# Tuning a minibinder against a restriction enzyme domain

A lone tryptophan sits in a loop just past the end of a β-strand, offering a broad aromatic surface amid many acidic side chains. It belongs to our target, the Type I restriction enzyme R protein N-terminal domain-containing protein from Peptostreptococcus.

Target sequence: MSKELVKDRVVEYLIQELGVPEEMIEIDTPLSEYEEGVEGTIDITVTTEDEEGALLPLMIVVCLDDDIELTESVVDGQMDFLELIDESTHVGRMILTNGDQMMYADWNGTELEDEEALPNYNQMLEEYKAVENEYKKYMAEHPECDCGCEDHHHNH

Starting binder, 70 residues: PKLKKDYKPVEEMTEEELLEIAYEYFNVRIFQRNPKTGFFESVPNPKFQEPVYKKFIIPILKRRLKEVQQ

Structure prediction before any mutation:
């Protein structure tokens, strides 16, 4: 039960140490829920509710069998799938793990106070709310512009 | 930090330029589980980090840059 053992271990970690509510953890989520016609299944997804009660991804986890060491060649073999997940979900946080080794990647600009820790659920929520508030502020200042283009120049 | 729209076109960037942006933009960490506590602890691994950036992070960065630049 190598991959299922890894999933169970990761779920336990998410709940016990990162404080993720069990109801906010999805298992075996089809990518087609995010992008029609896309094949693939996300092993674990950490979610939040938006203001309308819809579940949005905050972090996804791809699990390998527990006897697969996370080497360069193993990571390279997963790259196309990780890119597909990022393209379909725009989640901004990914984990690749065998249950003992973990590669964490974050491109939401999360500031980790402790390099020996992953962000807990509250930190992920605070970051999501901060980004959402910036977006709402931008839209209030530019009501005529809903181009979907997020201008990353420092001038608003 | 956020990706900037005013970077030069991604197809004109060298691997070194892309790696510099990746190190600034992406927060990539490698963890090892401590079997006594169950906590994942950060582990520096220079051999693993650079290949991860080249093989995994650079393609994601290129796609994100193209999205910002369009």
């Amino acid at each position: 039960m190598s991959k299922e053992l890894v999933k169970d271990r990761v779920v336990e970690y998410l709940i016990q140490e990162l404080g993720v509510p069990e109801e906010m953890i999805e298992i075996d989520t089809p990518l087609s829920e995010y992008e029609e016609g896309v094949e693939g299944t996300i092993d674990i997804t950490v979610t939040t509710e938006d203001e309308e009660g819809a579940l949005l991804p905050l972090m996804i986890v791809v699990c390998l069998d527990d006897d697969i060491e996370l080497t360069e060649s193993v990571v390279d073999g997963q790259m196309d799938f990780l890119e597909l997940i990022d393209e379909s979900t725009h989640v901004g946080r990914m984990i690749l793990t065998n249950g003992d080794q973990m590669m964490y990647a974050d491109w939401n600009g999360t500031e980790l106070e402790d390099e020996e820790a992953l962000p807990n659920y509250n930190q992920m929520l605070e970051e999501y709310k901060a980004v959402e508030n910036e977006y709402k502020k931008y839209m209030a200042e530019h009501p005529e512009c809903d181009c979907g283009c997020e201008d990353h120049h420092h001038n608003h | 930090p956020k990706l900037k729209k005013d970077y030069k076109p991604v197809e004109e960037m060298t691997e070194e330029e892309l790696l510099e942006i990746a190190y600034e933009y992406f927060n990539v960490r490698i963890f090892q589980r401590n079997p006594k506590t169950g906590f994942f602890e950060s582990v520096p691994n220079p051999k693993f980090q650079e290949p991860v950036y080249k093989k995994f992070i650079i393609p994601i960065l290129k796609r994100r840059l193209k999205e910002v630049q369009q």

Every structure and binding outcome here comes from prediction, and none from measurement.

The binder's first strand pairs with the target backbone from D100 to D106, just before that tryptophan, W107. Its second strand reaches target Y13 and E17, while its second helix lies along the target helix spanning E72 to E87. Each mutant is made from the running best and compared with it. Mutations always refer to the binder.

## 1. L3S

L3S is predicted to be neutral. Position 3 lies in the binder's N-terminal loop, where neither leucine nor serine keeps a steady contact with the target, so there is apparently little to lose. The starting design remains the running best.

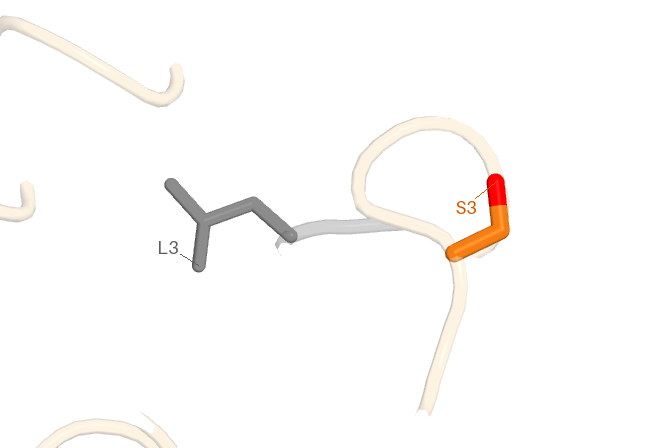
L3S is shown with the old binder laid onto the new pose, the old side chain gray and the new one orange; target residues, blue in close-ups, are too distant to appear. These views use one predicted model apiece and draw its polar contacts as dashes; the text goes by what most predictions agree on, which may be fewer bonds.

## 2. F39R and S42W

With F39R and S42W, the mutant ranks about the same, and neither is kept. Both lie in the second strand. Arginine at 39 preserves phenylalanine's contact with target E17 and adds a salt bridge. Tryptophan at 42 still meets target E116 and reaches D114, but gives up serine's hydrogen bond to the E115 backbone. The effects may cancel, or each may be small.

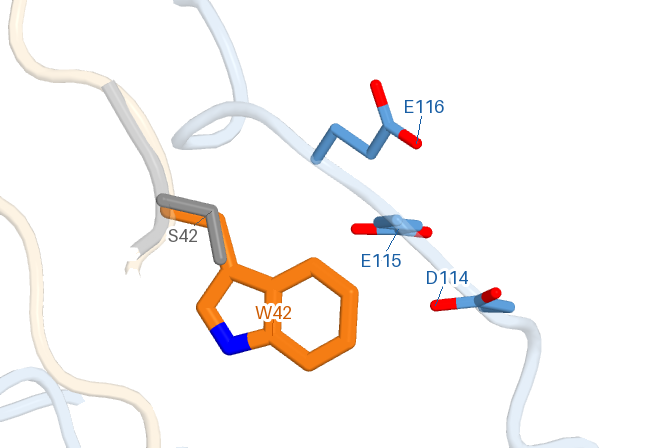
S42W appears beside target D114, E115 and E116.

## 3. F40R and R64K

Together, F40R and R64K are predicted to diminish binding. Binder F40, in the second strand, nestles against target Y13, G99, D100 and M102. Arginine leaves that patch for a salt bridge with target E17, which loses its contact with binder F39. In the second helix, lysine at 64 stays against target W107 but lacks arginine's bridge to D86. Uncovering a partly nonpolar patch is a plausible cost, though this pair alone cannot assign blame. Both are dropped.

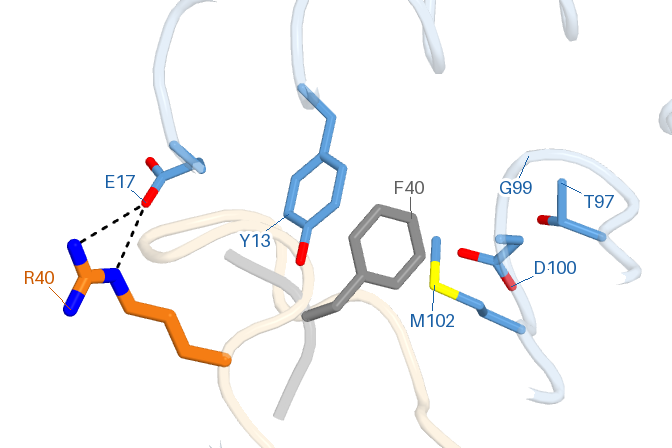
F40R is shown with target Y13, E17, G99, D100 and M102.

## 4. F48L

Predicted affinity rises sharply with F48L, which enters the running best. In the second helix, phenylalanine rests against target T71, E72 and V75, whereas leucine meets L70, T71 and E72. Farther along, binder F56 gains target E83, while binder R64 loses its bridge to target D86. A smaller aliphatic side chain may let the helices settle together more comfortably, but the contacts alone do not explain so large a gain.

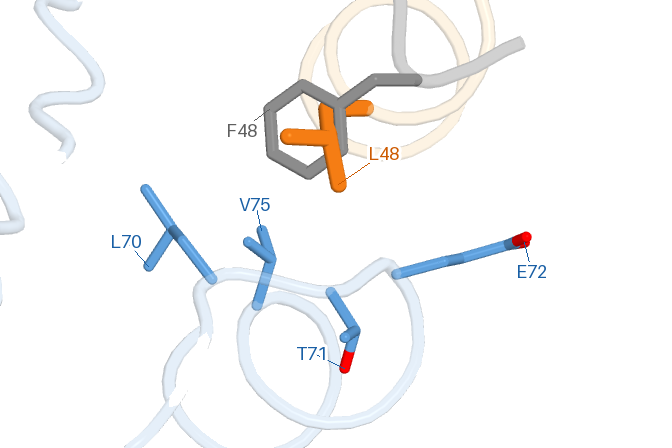
F48L faces target L70, T71, E72 and V75.

## 5. I60R

I60R leaves predicted affinity about level and is not retained. Isoleucine at this second-helix position touches target W107. Arginine does too, and adds salt bridges to E83 and D86. Charged groups must shed water and lose mobility to pair, which may offset their attraction here.

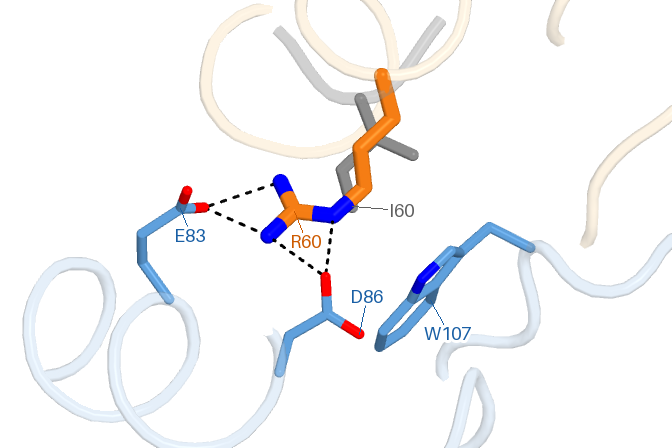
I60R is drawn with target E83, D86 and W107.

## 6. S42I and P51I

S42I with P51I is predicted to boost binding, and both are carried forward. Strand position 42 touches target E116 before and after. In the second helix, isoleucine at 51 keeps proline's contact with target E72 and extends to D76. Elsewhere, binder F31 regains target M102, while binder L48 loses target L70 and T71. Replacing proline restores a backbone NH and adds nonpolar surface, which could help, but either mutation may contribute.

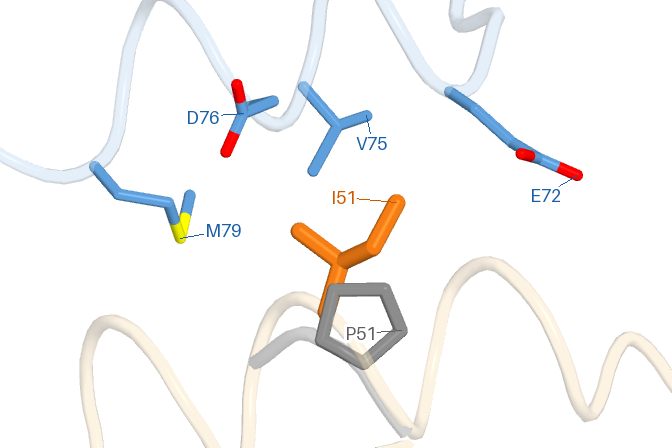
P51I sits near target E72, V75, D76 and M79.

## 7. I42M and K55I

The mutant carrying I42M and K55I ranks worse and is set aside. Methionine at 42 touches target E116, as isoleucine does. Binder K55, in the second helix, lies against target M79 and forms a salt bridge with D76; isoleucine touches both but cannot pair charges. That lost bridge is a reasonable suspect, although first-strand contacts with target D100, M102 and M103 also disappear.

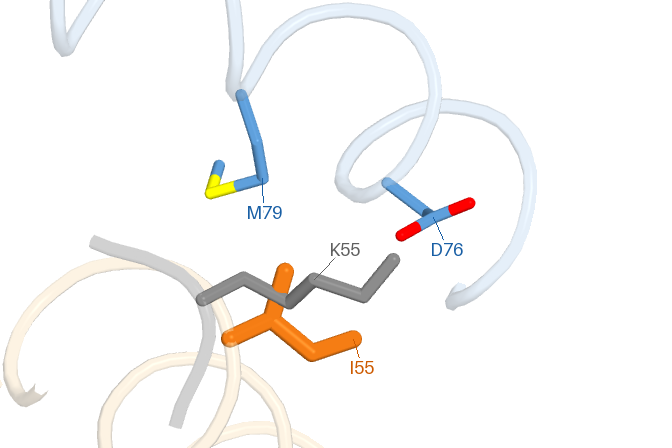
K55I is shown against target D76 and M79.

## 8. I51G

I51G is predicted to be deleterious, so isoleucine stays. Its side chain covers target E72 and D76, whereas glycine only grazes E72. Neighbors in the binder helix suffer too: L48 loses target V75, V52 loses target M79, and K55 loses its bridge to target D76. Glycine probably costs both direct packing and helix stability.

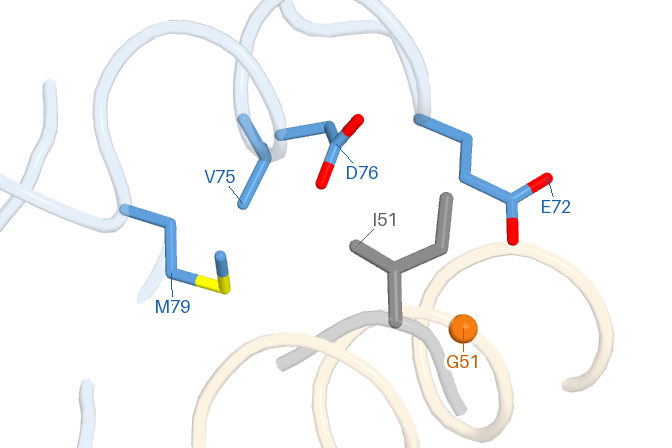
I51G appears with target E72, V75, D76 and M79.

## 9. I30F and F40K

When I30F accompanies F40K, predicted affinity falls, and the running best stands. First-strand position 30 contacts target M103 with either side chain. Lysine at 40, however, holds no lasting contact, giving up target Y13, G99, D100 and M102. The resemblance to mutant 3 suggests that a positive charge suits this patch poorly, though neither mutant changes position 40 alone.

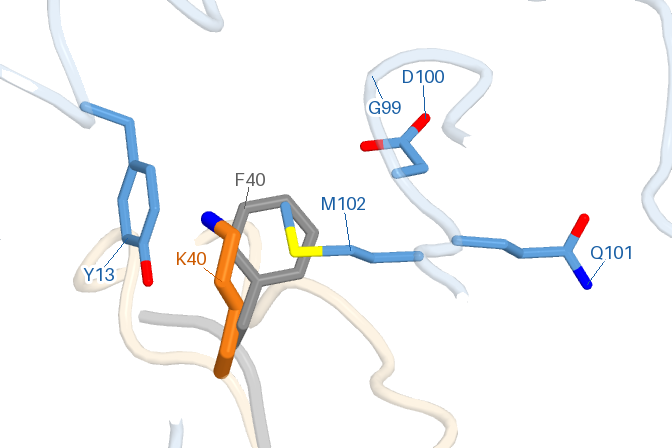
F40K is drawn beside target Y13, G99, D100, Q101 and M102.

## 10. R29Y and F56L

The combination of R29Y and F56L is predicted to be beneficial and becomes the running best. In the first strand, tyrosine preserves the backbone pairing with target Y104. It trades arginine's contacts with target E115 and A117 for packing against L112 and a hydrogen bond to that residue's backbone.

In the second helix, leucine at 56 keeps target M79, L82, E83 and M94 but releases A105 and W107. Binder L3 and Y25 now reach that tryptophan. Leucine may fit this largely hydrophobic surface more easily, and tyrosine may suit target L112, but their contributions cannot be separated.

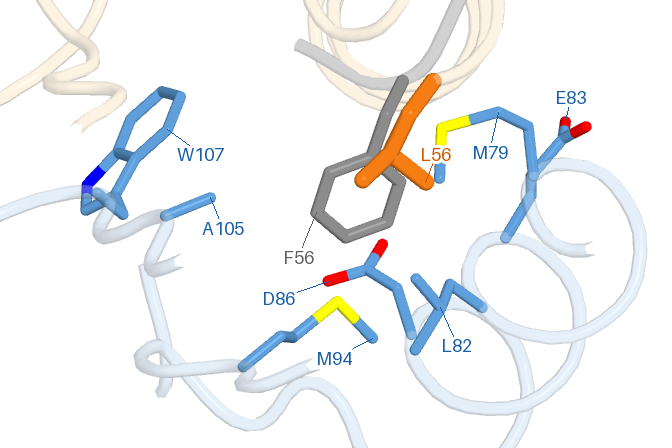
F56L is shown among target M79, L82, E83, M94, A105 and W107.

## 11. F40L and L48F

F40L plus L48F ranks worse, and neither is adopted. Leucine at 40 retains target Y13 and M102 but misses G99 and D100, and binder Q32 loses its hydrogen bond to the target D100 backbone. Phenylalanine at 48 adds target L70 and T71 to leucine's E72 and V75. Since this reverses the favorable mutation of mutant 4, the wider contact need not mean a better fit, and both mutations may carry a cost.

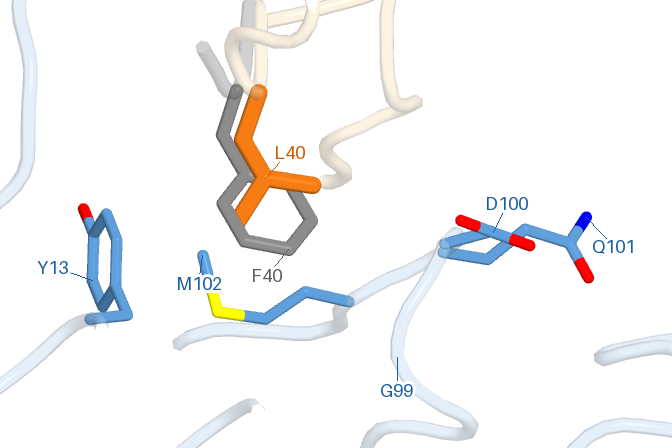
F40L lies near target Y13, G99, D100, Q101 and M102.

## 12. L48Y and R63Y

L48Y and R63Y are predicted to diminish binding greatly, and both are discarded. Tyrosine at 48 keeps target E72, loses V75, and meets L70 and T71, hydrogen bonding to the L70 backbone. Farther down the second helix, tyrosine at 63 retains target E87 but forfeits arginine's salt bridges to E83 and D86. An aromatic ring at 48 and lost charge pairing at 63 could each be responsible.

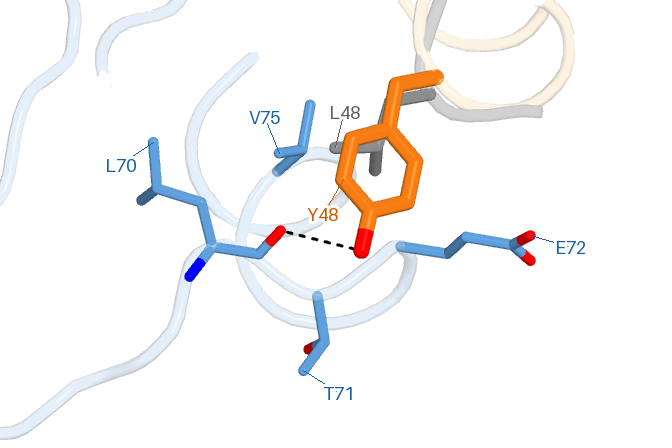
L48Y is drawn with target L70, T71, E72 and V75.

## 13. R64Y

R64Y makes little difference to the ranking and is not kept. Arginine bridges to target D86 and leans on W107, while tyrosine finds no steady partner. Binder P1 and I57 take up contact with that tryptophan as binder L3 and Y25 let go. This rearrangement may compensate, or position 64 may simply contribute little.

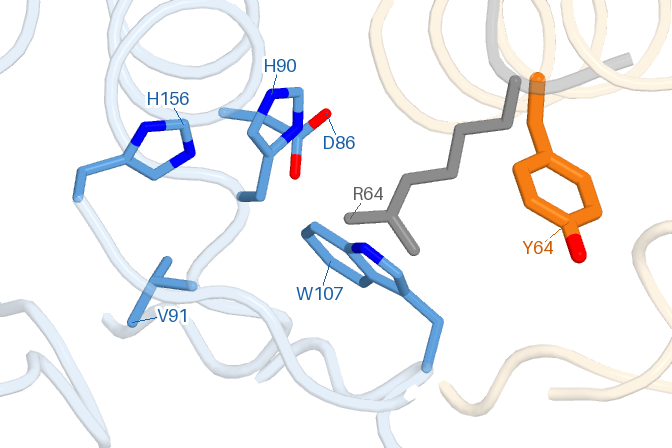
R64Y appears with target D86, H90, V91 and W107.

## 14. L56F and R63Q

With L56F and R63Q, predicted affinity falls, leaving the running best in place. Phenylalanine at 56 meets the same target residues as leucine: M79, L82, E83 and M94. Glutamine at 63 loses the bridges to target E83 and D86 and the contact with E87. As in mutant 12, removing a positive charge from this acidic patch may be costly, but extra bulk at 56 remains another explanation.

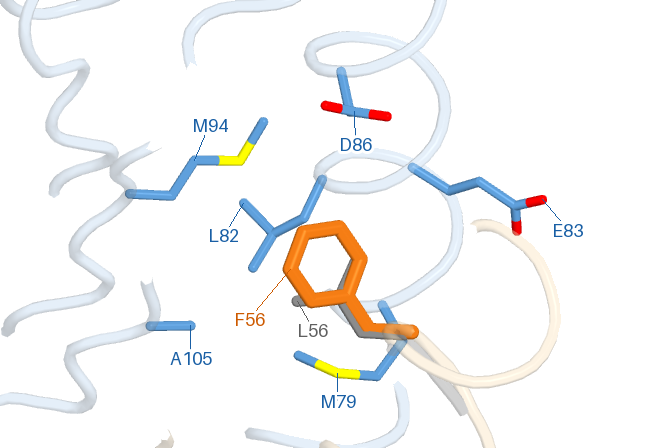
L56F is shown beside target M79, L82, E83 and M94.

## 15. Y25I

Y25I is predicted to be neutral, and tyrosine stays. From the binder's first helix, its ring rests against target W107, whereas isoleucine only brushes D106, W107 and N108. This aromatic contact appears dispensable.

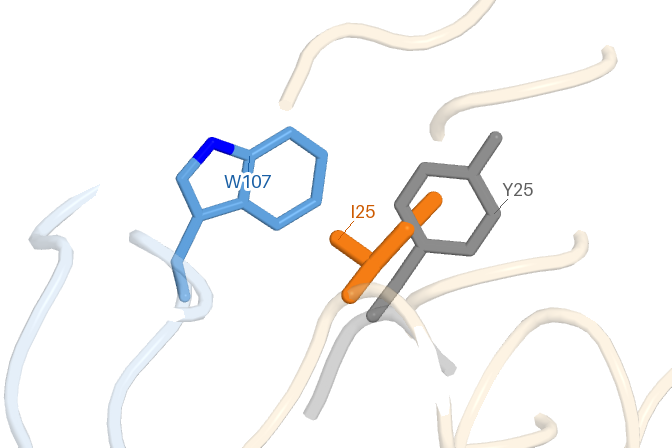
Y25I is drawn next to target W107.

## 16. P1N

The P1N mutant ranks alongside the running best and does not replace it. At the tip of the N-terminal loop, proline touches target N108, while asparagine merely skims W107. Binder Y25 also loses that tryptophan without evident cost, consistent with a tolerant edge of the interface.

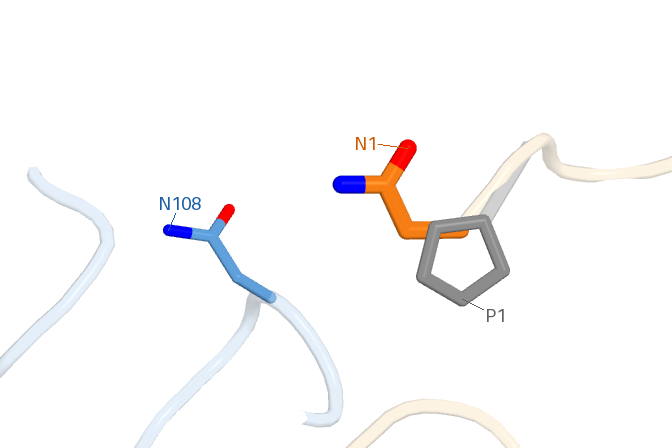
P1N appears near target N108.

## 17. R64K

Predicted affinity holds about steady with R64K, which is not carried forward. Lysine keeps the contact with target W107 but loses the bridge to D86. This points to F40R as the likelier cause of the decline in mutant 3, although the surrounding design has since changed.

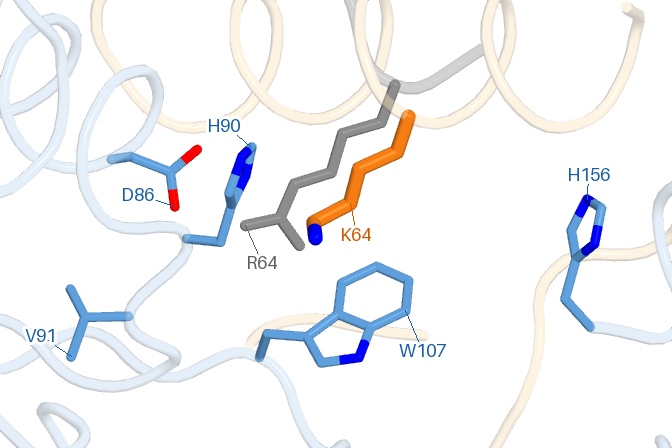
R64K is shown with target D86, H90, V91 and W107.

## The overall best design

Mutant 10 is the overall best, carrying R29Y, S42I, F48L, P51I and F56L. It ranks far better than the start, and its interface is predicted with confidence.

Final sequence: PKLKKDYKPVEEMTEEELLEIAYEYFNVYIFQRNPKTGFFEIVPNPKLQEIVYKKLIIPILKRRLKEVQQ

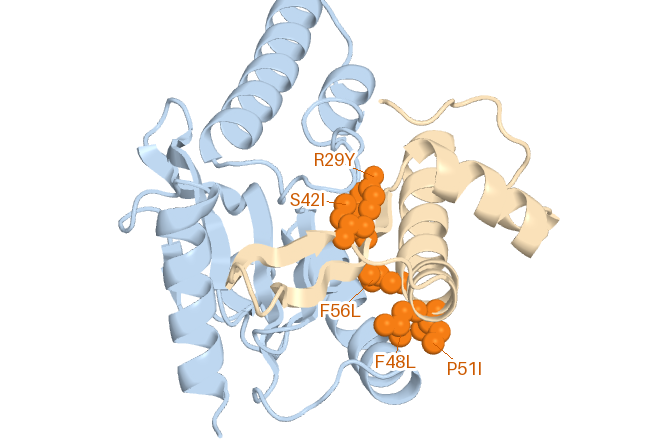
The whole final complex shows the target in pale blue and the binder in pale orange, with side chains that differ from the start as orange spheres.

## What this target wants from a binder

The predictions favor a paired strand flanked by well-fitted side chains. Binder positions 27, 29, 31 and 33 make backbone hydrogen bonds to target D106, Y104, M102 and D100, respectively. Beside them, phenylalanine at binder 40 covers the patch around target Y13 and M102. Every mutant with a charged or smaller residue there ranks worse, though each carries another mutation.

Along the binder's second helix, the clearest predicted preference is leucine over an aromatic ring at 48. Isoleucine is favored over glycine at 51. Leucine at 56 is favored jointly with tyrosine at 29, and isoleucine at 42 likewise has support only as part of a pair. Positive charges seem worth preserving at binder 55, facing target D76, and at binder 63, facing target E83 and D86, again on evidence from paired mutations.

Binder positions 1, 3, 25 and 64 tolerate the substitutions tried, and mutants adding salt bridges at 39 or 60 show no predicted gain. The predictions favor matching side-chain size to the surface, while avoiding aromatics at 48, glycine at 51, positive charge at 40 and loss of charge at 55 or 63.